Client: What is the target, and where does the binder sit?

Consultant: It is 3-dehydroquinate dehydratase from Bacteroidota. The binder, a nanobody, is modelled against a helix, the loop after it and the neighbouring strands. All structures and effects on binding here are computational predictions, not measurements.

Client: Here is the target: MKIKIMNGPNLNLLGTRQPELYGSTRFEDYFATLSAHFPEVTLSYFQSNHEGALIDELQLMIGQYDGLILNPAAYGHTSIALADALACLDMPIIEVHISDIYQREAYRQHTYTAAYAQHMITGKGLEGYKEAIEKLLRKS

And the starting nanobody: QLQLVESGGGLVQAGGSLRLSCTASGSLYLEGWFRQGPGKEREFVAVIIVSTGRIYYVDSVKGRFTISRDNAKNTLYLQMNSLKSEDTAVYYCAAQRFGPIVRFYWGKGTRVTVSS

Predicted structure:
Amino acid sequence: MKIKIMNGPNLNLLGTRQPELYGSTRFEDYFATLSAHFPEVTLSYFQSNHEGALIDELQLMIGQYDGLILNPAAYGHTSIALADALACLDMPIIEVHISDIYQREAYRQHTYTAAYAQHMITGKGLEGYKEAIEKLLRKS
Amino acid sequence: QLQLVESGGGLVQAGGSLRLSCTASGSLYLEGWFRQGPGKEREFVAVIIVSTGRIYYVDSVKGRFTISRDNAKNTLYLQMNSLKSEDTAVYYCAAQRFGPIVRFYWGKGTRVTVSS
């Protein structure tokens, strides 16, 4: 089973910014432990601050992957273009947010990308990514 | 090609010790030890992130098992102390190559049996 994890803007700063909110673990270190927990899964990781780069990477996934785990960060709230790219995909999509977006500003409580996700996982920190893989393996 | 060759398995009494070794070459991102007990899924035991040297253990072996690497010999070790019957498994050396897609390459495995 081949799964891509895609992180939107600023998520390359995990482990260094607001550790009381996001923890002190770099995502690259977490990704290593995640791959060790699911050794039979082929994982791929992509992160960008650039909306167009995220869209380009999504297009390269078509016909190539069995699942997408997307944390769109701020672009989930603002980017119809990113959501439109998700509509073209042919695999299950799970949306992840590290924080509980429903306890934040009102404009963060809606995402355009959620229209194409089978599940949304919020407020579980980095554990949300592990839960997302577990949901994809259950076929679901 | 990435080749992984384990050795050091065998039969040991509970409370005893074994040291596993694995030779591995190439540009590695992650390397470590996994095990599969009878009727169980394969689980990680200990892994090293090659670039940082950070080490992670499964909770059940913390304080009993030690992973280490001799870079001059390209050899990964697992020192297993205070062995318990639940440590009985086939132990696999595993590694991931550096790259955008991450999958494990596996050794053939070495059997460890812990008798009471």
């Amino acid at each position: 089973m081949k799964i891509k994890i895609m992180n939107g803007p600023n998520l390359n700063l995990l482990g260094t910014r607001q550790p009381e909110l996001y923890g002190s673990t770099r995502f690259e270190d977490y990704f290593a432990t995640l791959s060790a927990h699911f050794p039979e899964v082929t994982l791929s990781y992509f992160q960008s601050n650039h909306e167009g780069a995220l869209i380009d990477e999504l297009q390269l996934m078509i016909g190539q992957y069995d699942g997408l785990i997307l944390n769109p960060a701020a672009y989930g709230h603002t980017s119809i273009a990113l959501a439109d790219a998700l509509a073209c995909l042919d695999m299950p999509i799970i949306e992840v947010h590290i924080s509980d977006i429903y306890q934040r500003e009102a404009y963060r409580q809606h995402t355009y990308t959620a229209a194409y996700a089978q599940h949304m996982i919020t407020g579980k920190g980095l554990e949300g990514y592990k839960e997302a893989i577990e949901k994809l393996l259950r076929k679901s | 090609q990435l080749q992984l060759v384990e050795s050091g398995g065998g039969l040991v009494q509970a409370g005893g010790s074994l040291r596993l070794s694995c030779t591995a070459s190439g540009s590695l991102y992650l390397e470590g030890w996994f095990r599969q007990g009878p009727g169980k899924e394969r689980e990680f035991v200990a892994v090293i992130i090659v670039s940082t040297g950070r080490i992670y253990y499964v909770d059940s072996v913390k304080g009993r098992f030690t992973i280490s690497r001799d870079n001059a010999k390209n050899t990964l070790y697992l020192q297993m102390n205070s062995l318990k019957s639940e440590d009985t498994a086939v132990y696999y050396c595993a590694a991931q190559r550096f790259g955008p897609i991450v999958r494990f390459y596996w050794g053939k495995g070495t059997r460890v049996t812990v008798s009471s």

Numbering runs sequentially along each chain, with no antibody scheme. Could the swap I101M boost binding?

Consultant: Yes, it is predicted to. The binder's Ile101 only grazes the target, whereas Met101 rests against target Lys2, Thr42 and Tyr65, and binder Val102 gains packing on target Leu43. A longer, more flexible side chain probably reaches this surface more easily. This mutant becomes the parent, the design that further swaps are made on and compared with.

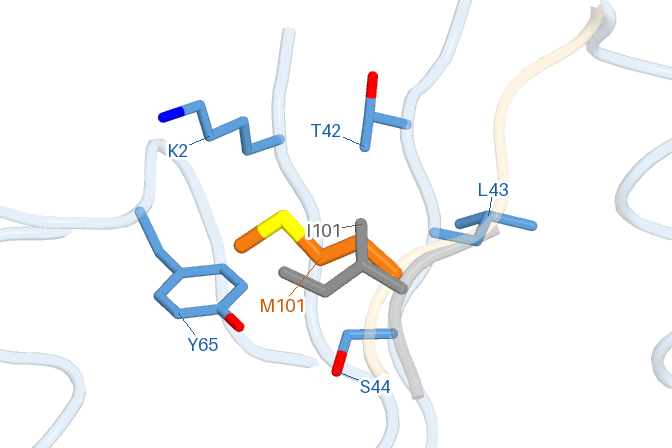
I101M beside target Lys2, Thr42 and Tyr65, with the old side chain gray, the new one orange and target residues blue. Only one of the repeated predictions is pictured each time, with dashes for its possible hydrogen bonds; only those that persist from model to model count as bonds in the text.

Client: Weaker or stronger: the binder with Y56L and F104N?

Consultant: Far weaker, by prediction. In the parent, Tyr56 lies on target Thr33, and Phe104 covers target Ser35, Ala36 and Pro39, where the helix ends. The mutant has no reliable pose. Small, polar asparagine may suit that largely nonpolar patch poorly, but the two swaps cannot be separated here.

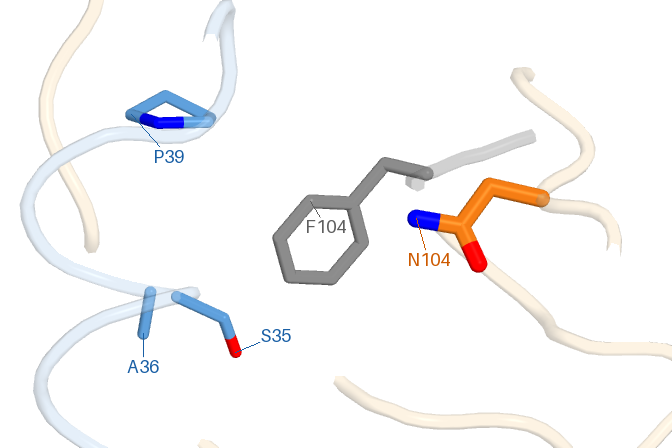
F104N laid onto the parent's pose, with target Ser35, Ala36 and Pro39.

Client: How would you categorise L30F with F104W: affinity-enhancing, reducing or neutral?

Consultant: Strongly affinity-reducing, as computed. Binder Leu30 normally sits against target Ala32, a helical turn from the patch under binder Phe104. Both swaps add bulk, so crowding is plausible, but this mutant cannot be placed with confidence and either swap could be responsible.

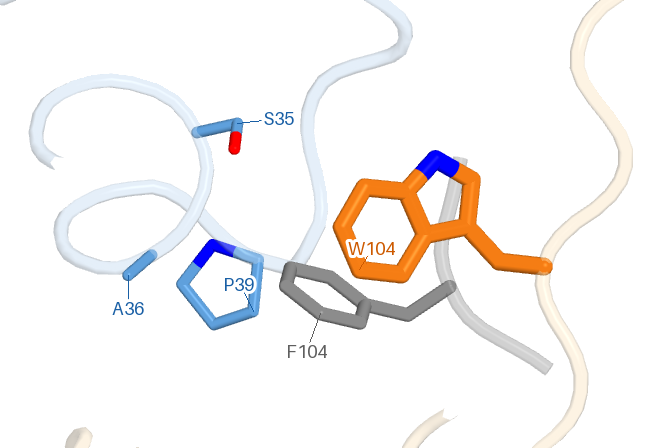
F104W superimposed on the parent's pose, near target Ser35, Ala36 and Pro39.

Client: Is R54N likely to make the binder stickier?

Consultant: No, predicted binding is about unchanged. Binder Arg54 forms a salt bridge with target Asp29, which the shorter, neutral asparagine hardly reaches. The bridge seems to add little, perhaps because water competes for both charges. The parent keeps Arg54.

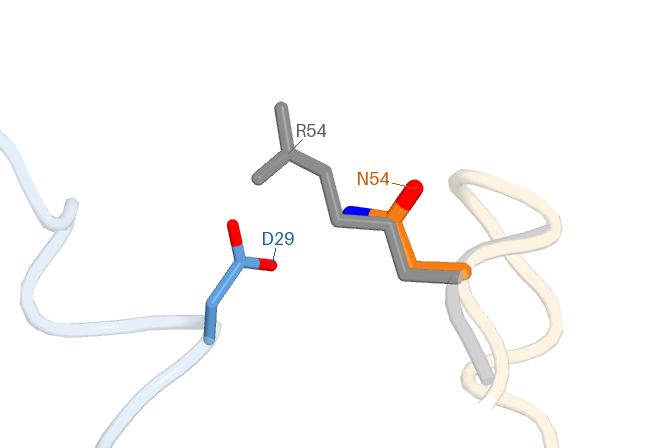
R54N next to target Asp29.

Client: Could Y56N improve the binder's hold?

Consultant: No, it is expected to reduce binding sharply. The parent's Tyr56 leans on target Thr33, and this swap alone leaves no trustworthy pose. Asparagine probably cannot replace the broad surface that a ring offers the threonine.

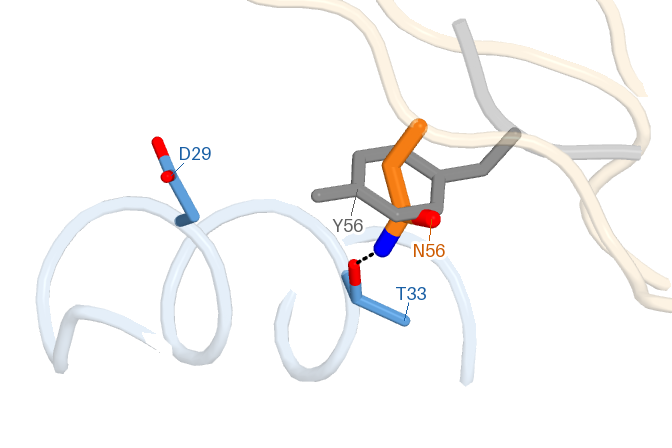
Y56N with target Asp29 and Thr33.

Client: Does Y56L with P100L come out weaker or stronger?

Consultant: Weaker in the prediction. Binder Leu56 still packs against target Thr33. However, the backbone hydrogen bond from binder Pro100 to target Ser44 is gone, with Leu100 only brushing that serine, and binder Gln96 loses its hydrogen bond to target Ser35. Proline's rigidity may help shape the binding loop, though neither swap is isolated. Since Leu56 allows a pose here, F104N looks the likelier culprit in the earlier pair.

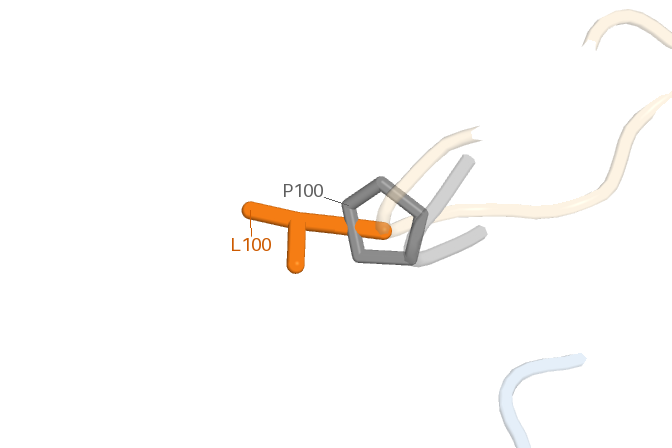
P100L, with no target residue close enough to be drawn.

Client: Which category does Y56R fall into?

Consultant: Affinity-reducing, by a large predicted margin. The ring that meets target Thr33 is removed, and no dependable pose emerges. Target Asp29 is nearby, but a flexible, positively charged side chain apparently does not make up for the lost packing.

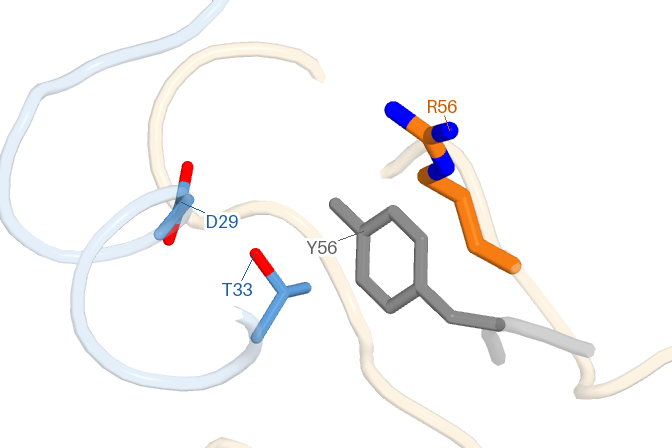
Y56R with target Asp29 and Thr33.

Client: Would F104G make the binder stickier?

Consultant: No, it is modelled as much less sticky. Glycine has no side chain to lay over target Ser35, Ala36 and Pro39, and it also loosens the backbone. Either effect could explain why the binder's placement becomes uncertain.

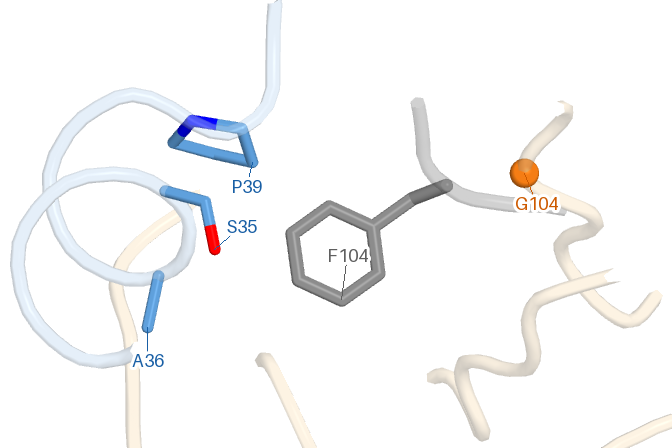
F104G laid onto the parent's pose, facing target Ser35, Ala36 and Pro39.

Client: Could Y56Q together with F104Y boost binding?

Consultant: No, computed binding falls steeply. With no credible pose, I can only reason from the parent. Glutamine removes the ring on target Thr33, while tyrosine adds a hydroxyl to the ring beside target Pro39. The other polar swaps at binder position 56 suggest that Y56Q could be enough, so the effect of F104Y remains unknown.

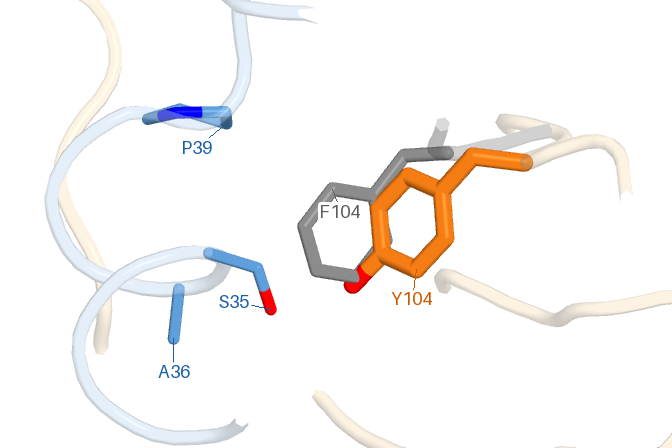
F104Y overlaid on the parent's pose, with target Ser35, Ala36 and Pro39.

Client: Weaker or stronger with F104L alone?

Consultant: Much weaker, the prediction says. Leucine is hydrophobic too, yet the mutant finds no convincing pose. I infer that covering target Ser35, Ala36 and Pro39 takes a larger, flatter side chain. The parent still carries only I101M.

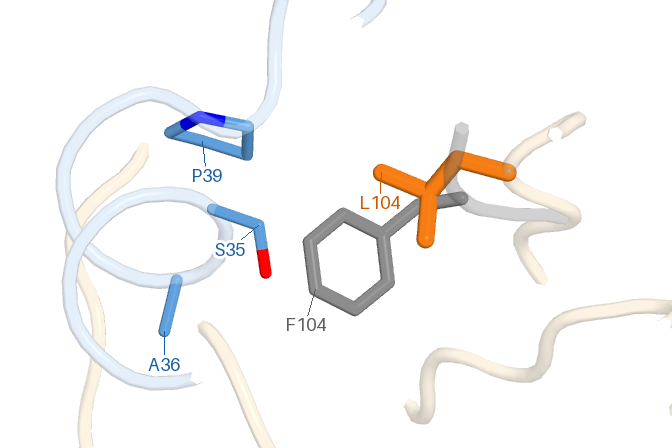
F104L placed on the parent's pose, beside target Ser35, Ala36 and Pro39.

Client: How would you class V102F with F104W?

Consultant: As affinity-enhancing, by prediction. Binder Trp104 packs against target Ser35 and Pro39 and hydrogen-bonds to the Ser35 backbone, which its ring NH allows and phenylalanine's ring cannot do. Binder Phe102, like the valine, touches target Phe31 and pairs backbone to backbone with target Leu43. These positions give up their packing on target Ala36 and Leu43, and binder Gln96 loses its bond to target Ser35.

Neither swap can take sole credit, and both enter the parent. Tryptophan evidently can fit, so its earlier poor showing may reflect L30F, or a need for Phe102 alongside it.

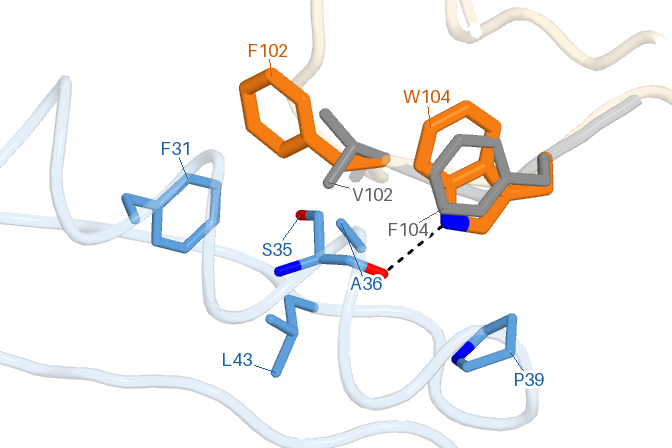
V102F and F104W with target Phe31, Ser35, Ala36, Pro39 and Leu43.

Client: Is Y56W with M101G likely to be stickier?

Consultant: No, it is expected to be less sticky. Binder Trp56 spreads across target Asp29, Ala32 and Thr33, but binder Arg54 stops packing against that aspartate. Gly101 scarcely meets the target, where the parent's Met101 lies on target Thr42 and Tyr65. The losses may outweigh the wider ring contact, although tryptophan's own effect is unresolved.

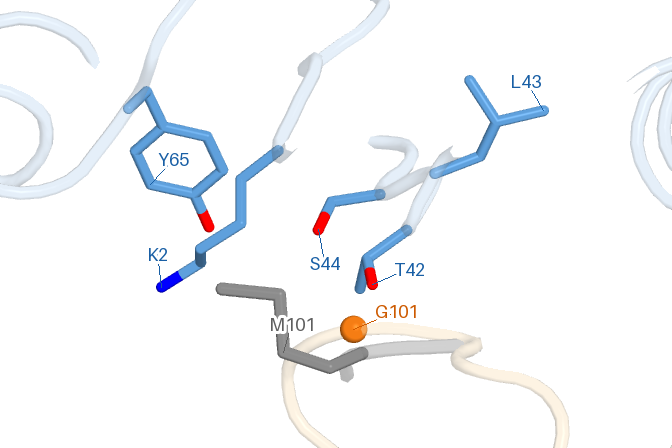
M101G near target Lys2, Thr42, Ser44 and Tyr65.

Client: Could going back with M101I boost affinity?

Consultant: No, predicted binding stays about level. Binder Ile101 again only skims the target, but binder Pro100 gains a backbone-to-backbone hydrogen bond with target Tyr45, which may compensate. Methionine's advantage thus seems to depend on the surrounding residues. The parent keeps Met101.

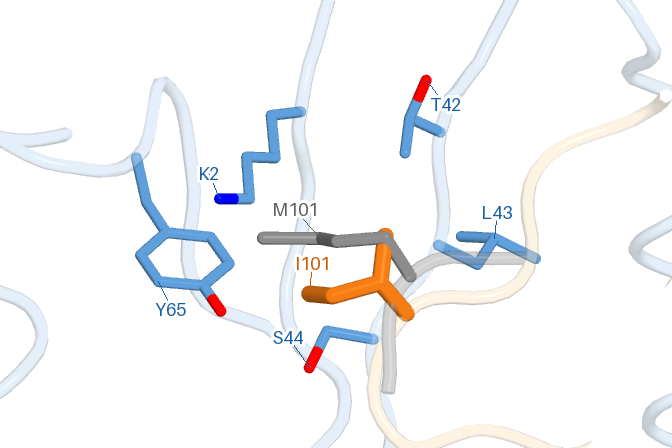
M101I near target Lys2, Thr42, Ser44 and Tyr65.

Client: And M101S: weaker or stronger?

Consultant: Weaker, as modelled. Binder Ser101 makes a hydrogen bond to target Ser44 but forfeits methionine's packing on target Thr42 and Tyr65. A bond that water could equally supply is probably a poor trade for that nonpolar contact.

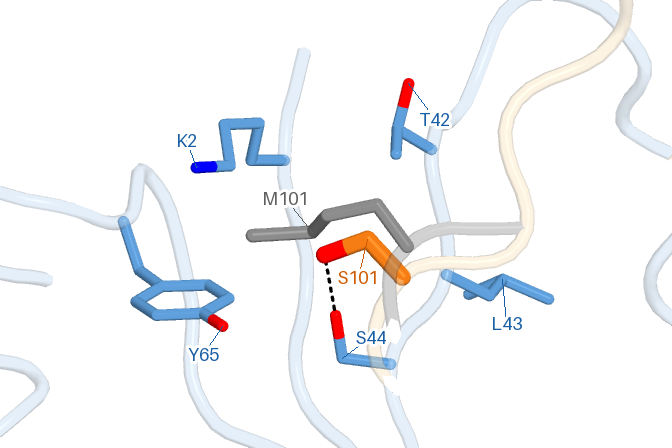
M101S with target Thr42, Ser44 and Tyr65.

Client: Is V47Y with P100Y enhancing, reducing or neutral?

Consultant: Severely affinity-reducing in the prediction. In the parent, Val47 nestles against target Ala36 and the Pro100 backbone bonds to target Ser44. Tyrosine might crowd the helix at the first position or reshape the binder's loop at the second. The pose is too uncertain for contacts to decide.

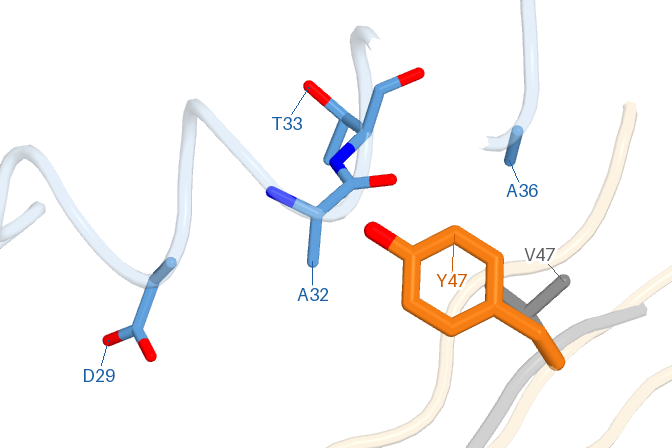
V47Y laid onto the parent's pose, with target Asp29, Ala32, Thr33 and Ala36.

Client: Are Y29W and M101L likely to make the binder stickier?

Consultant: Yes, it is predicted to be stickier. Binder Tyr29 hydrogen-bonds to the backbone of target Glu28 and touches target Ala32. Trp29 drops that bond, keeps the alanine contact and adds target Phe31. Binder Leu101 holds on to target Thr42 and Tyr65 and also reaches Lys2, while binder Arg103 gains packing on target Thr42. Broader nonpolar contact is a plausible cause, though the swaps' shares are unknown. Both are kept.

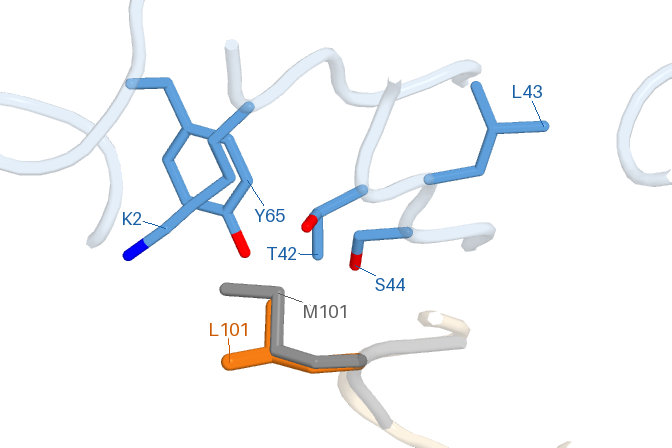
M101L with target Lys2, Thr42 and Tyr65.

Client: Which design ranks best overall?

Consultant: That one, carrying Y29W, M101L, V102F and F104W. Its predicted binding is far better than the start's, and its interface is modelled with confidence. Its sequence is: QLQLVESGGGLVQAGGSLRLSCTASGSLWLEGWFRQGPGKEREFVAVIIVSTGRIYYVDSVKGRFTISRDNAKNTLYLQMNSLKSEDTAVYYCAAQRFGPLFRWYWGKGTRVTVSS

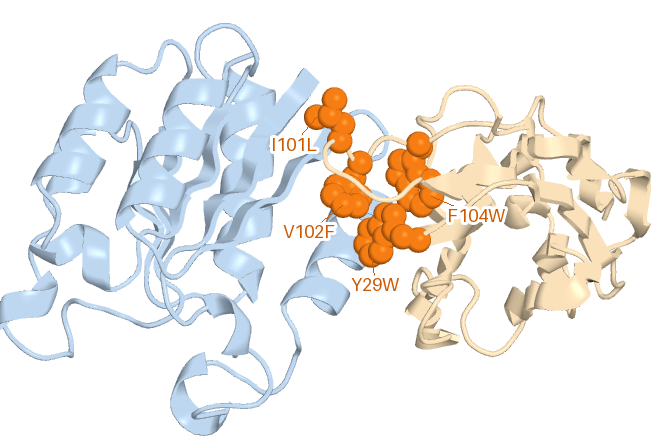
The whole final complex, with the target pale blue, the binder pale orange and the side chains that differ from the start as orange spheres.

Client: So what does this target want from a binder?

Consultant: The predictions favor broad, mostly nonpolar cover of its helix. Binder positions 104 and 56 are the most sensitive to single swaps. Position 104 calls for an aromatic ring over target Ser35 and Pro39: phenylalanine, or tryptophan accompanied by Phe102. Position 56 is well served by tyrosine against target Thr33. Binder Trp29, Leu30 and Val47 extend the cover across target Phe31, Ala32 and Ala36.

Along the strand, they favor backbone hydrogen bonds from binder Pro100 and Phe102 to target Ser44 and Leu43, with a sizeable hydrophobic residue at 101, such as leucine or methionine, facing target Thr42 and Tyr65. Binder Arg54's salt bridge appears dispensable.

They argue against asparagine or arginine at binder position 56, glycine or leucine at 104, and serine at 101. Glycine at 101, bulkier residues at 30 or 47, and replacing Pro100 also look risky, though that evidence comes only from paired swaps.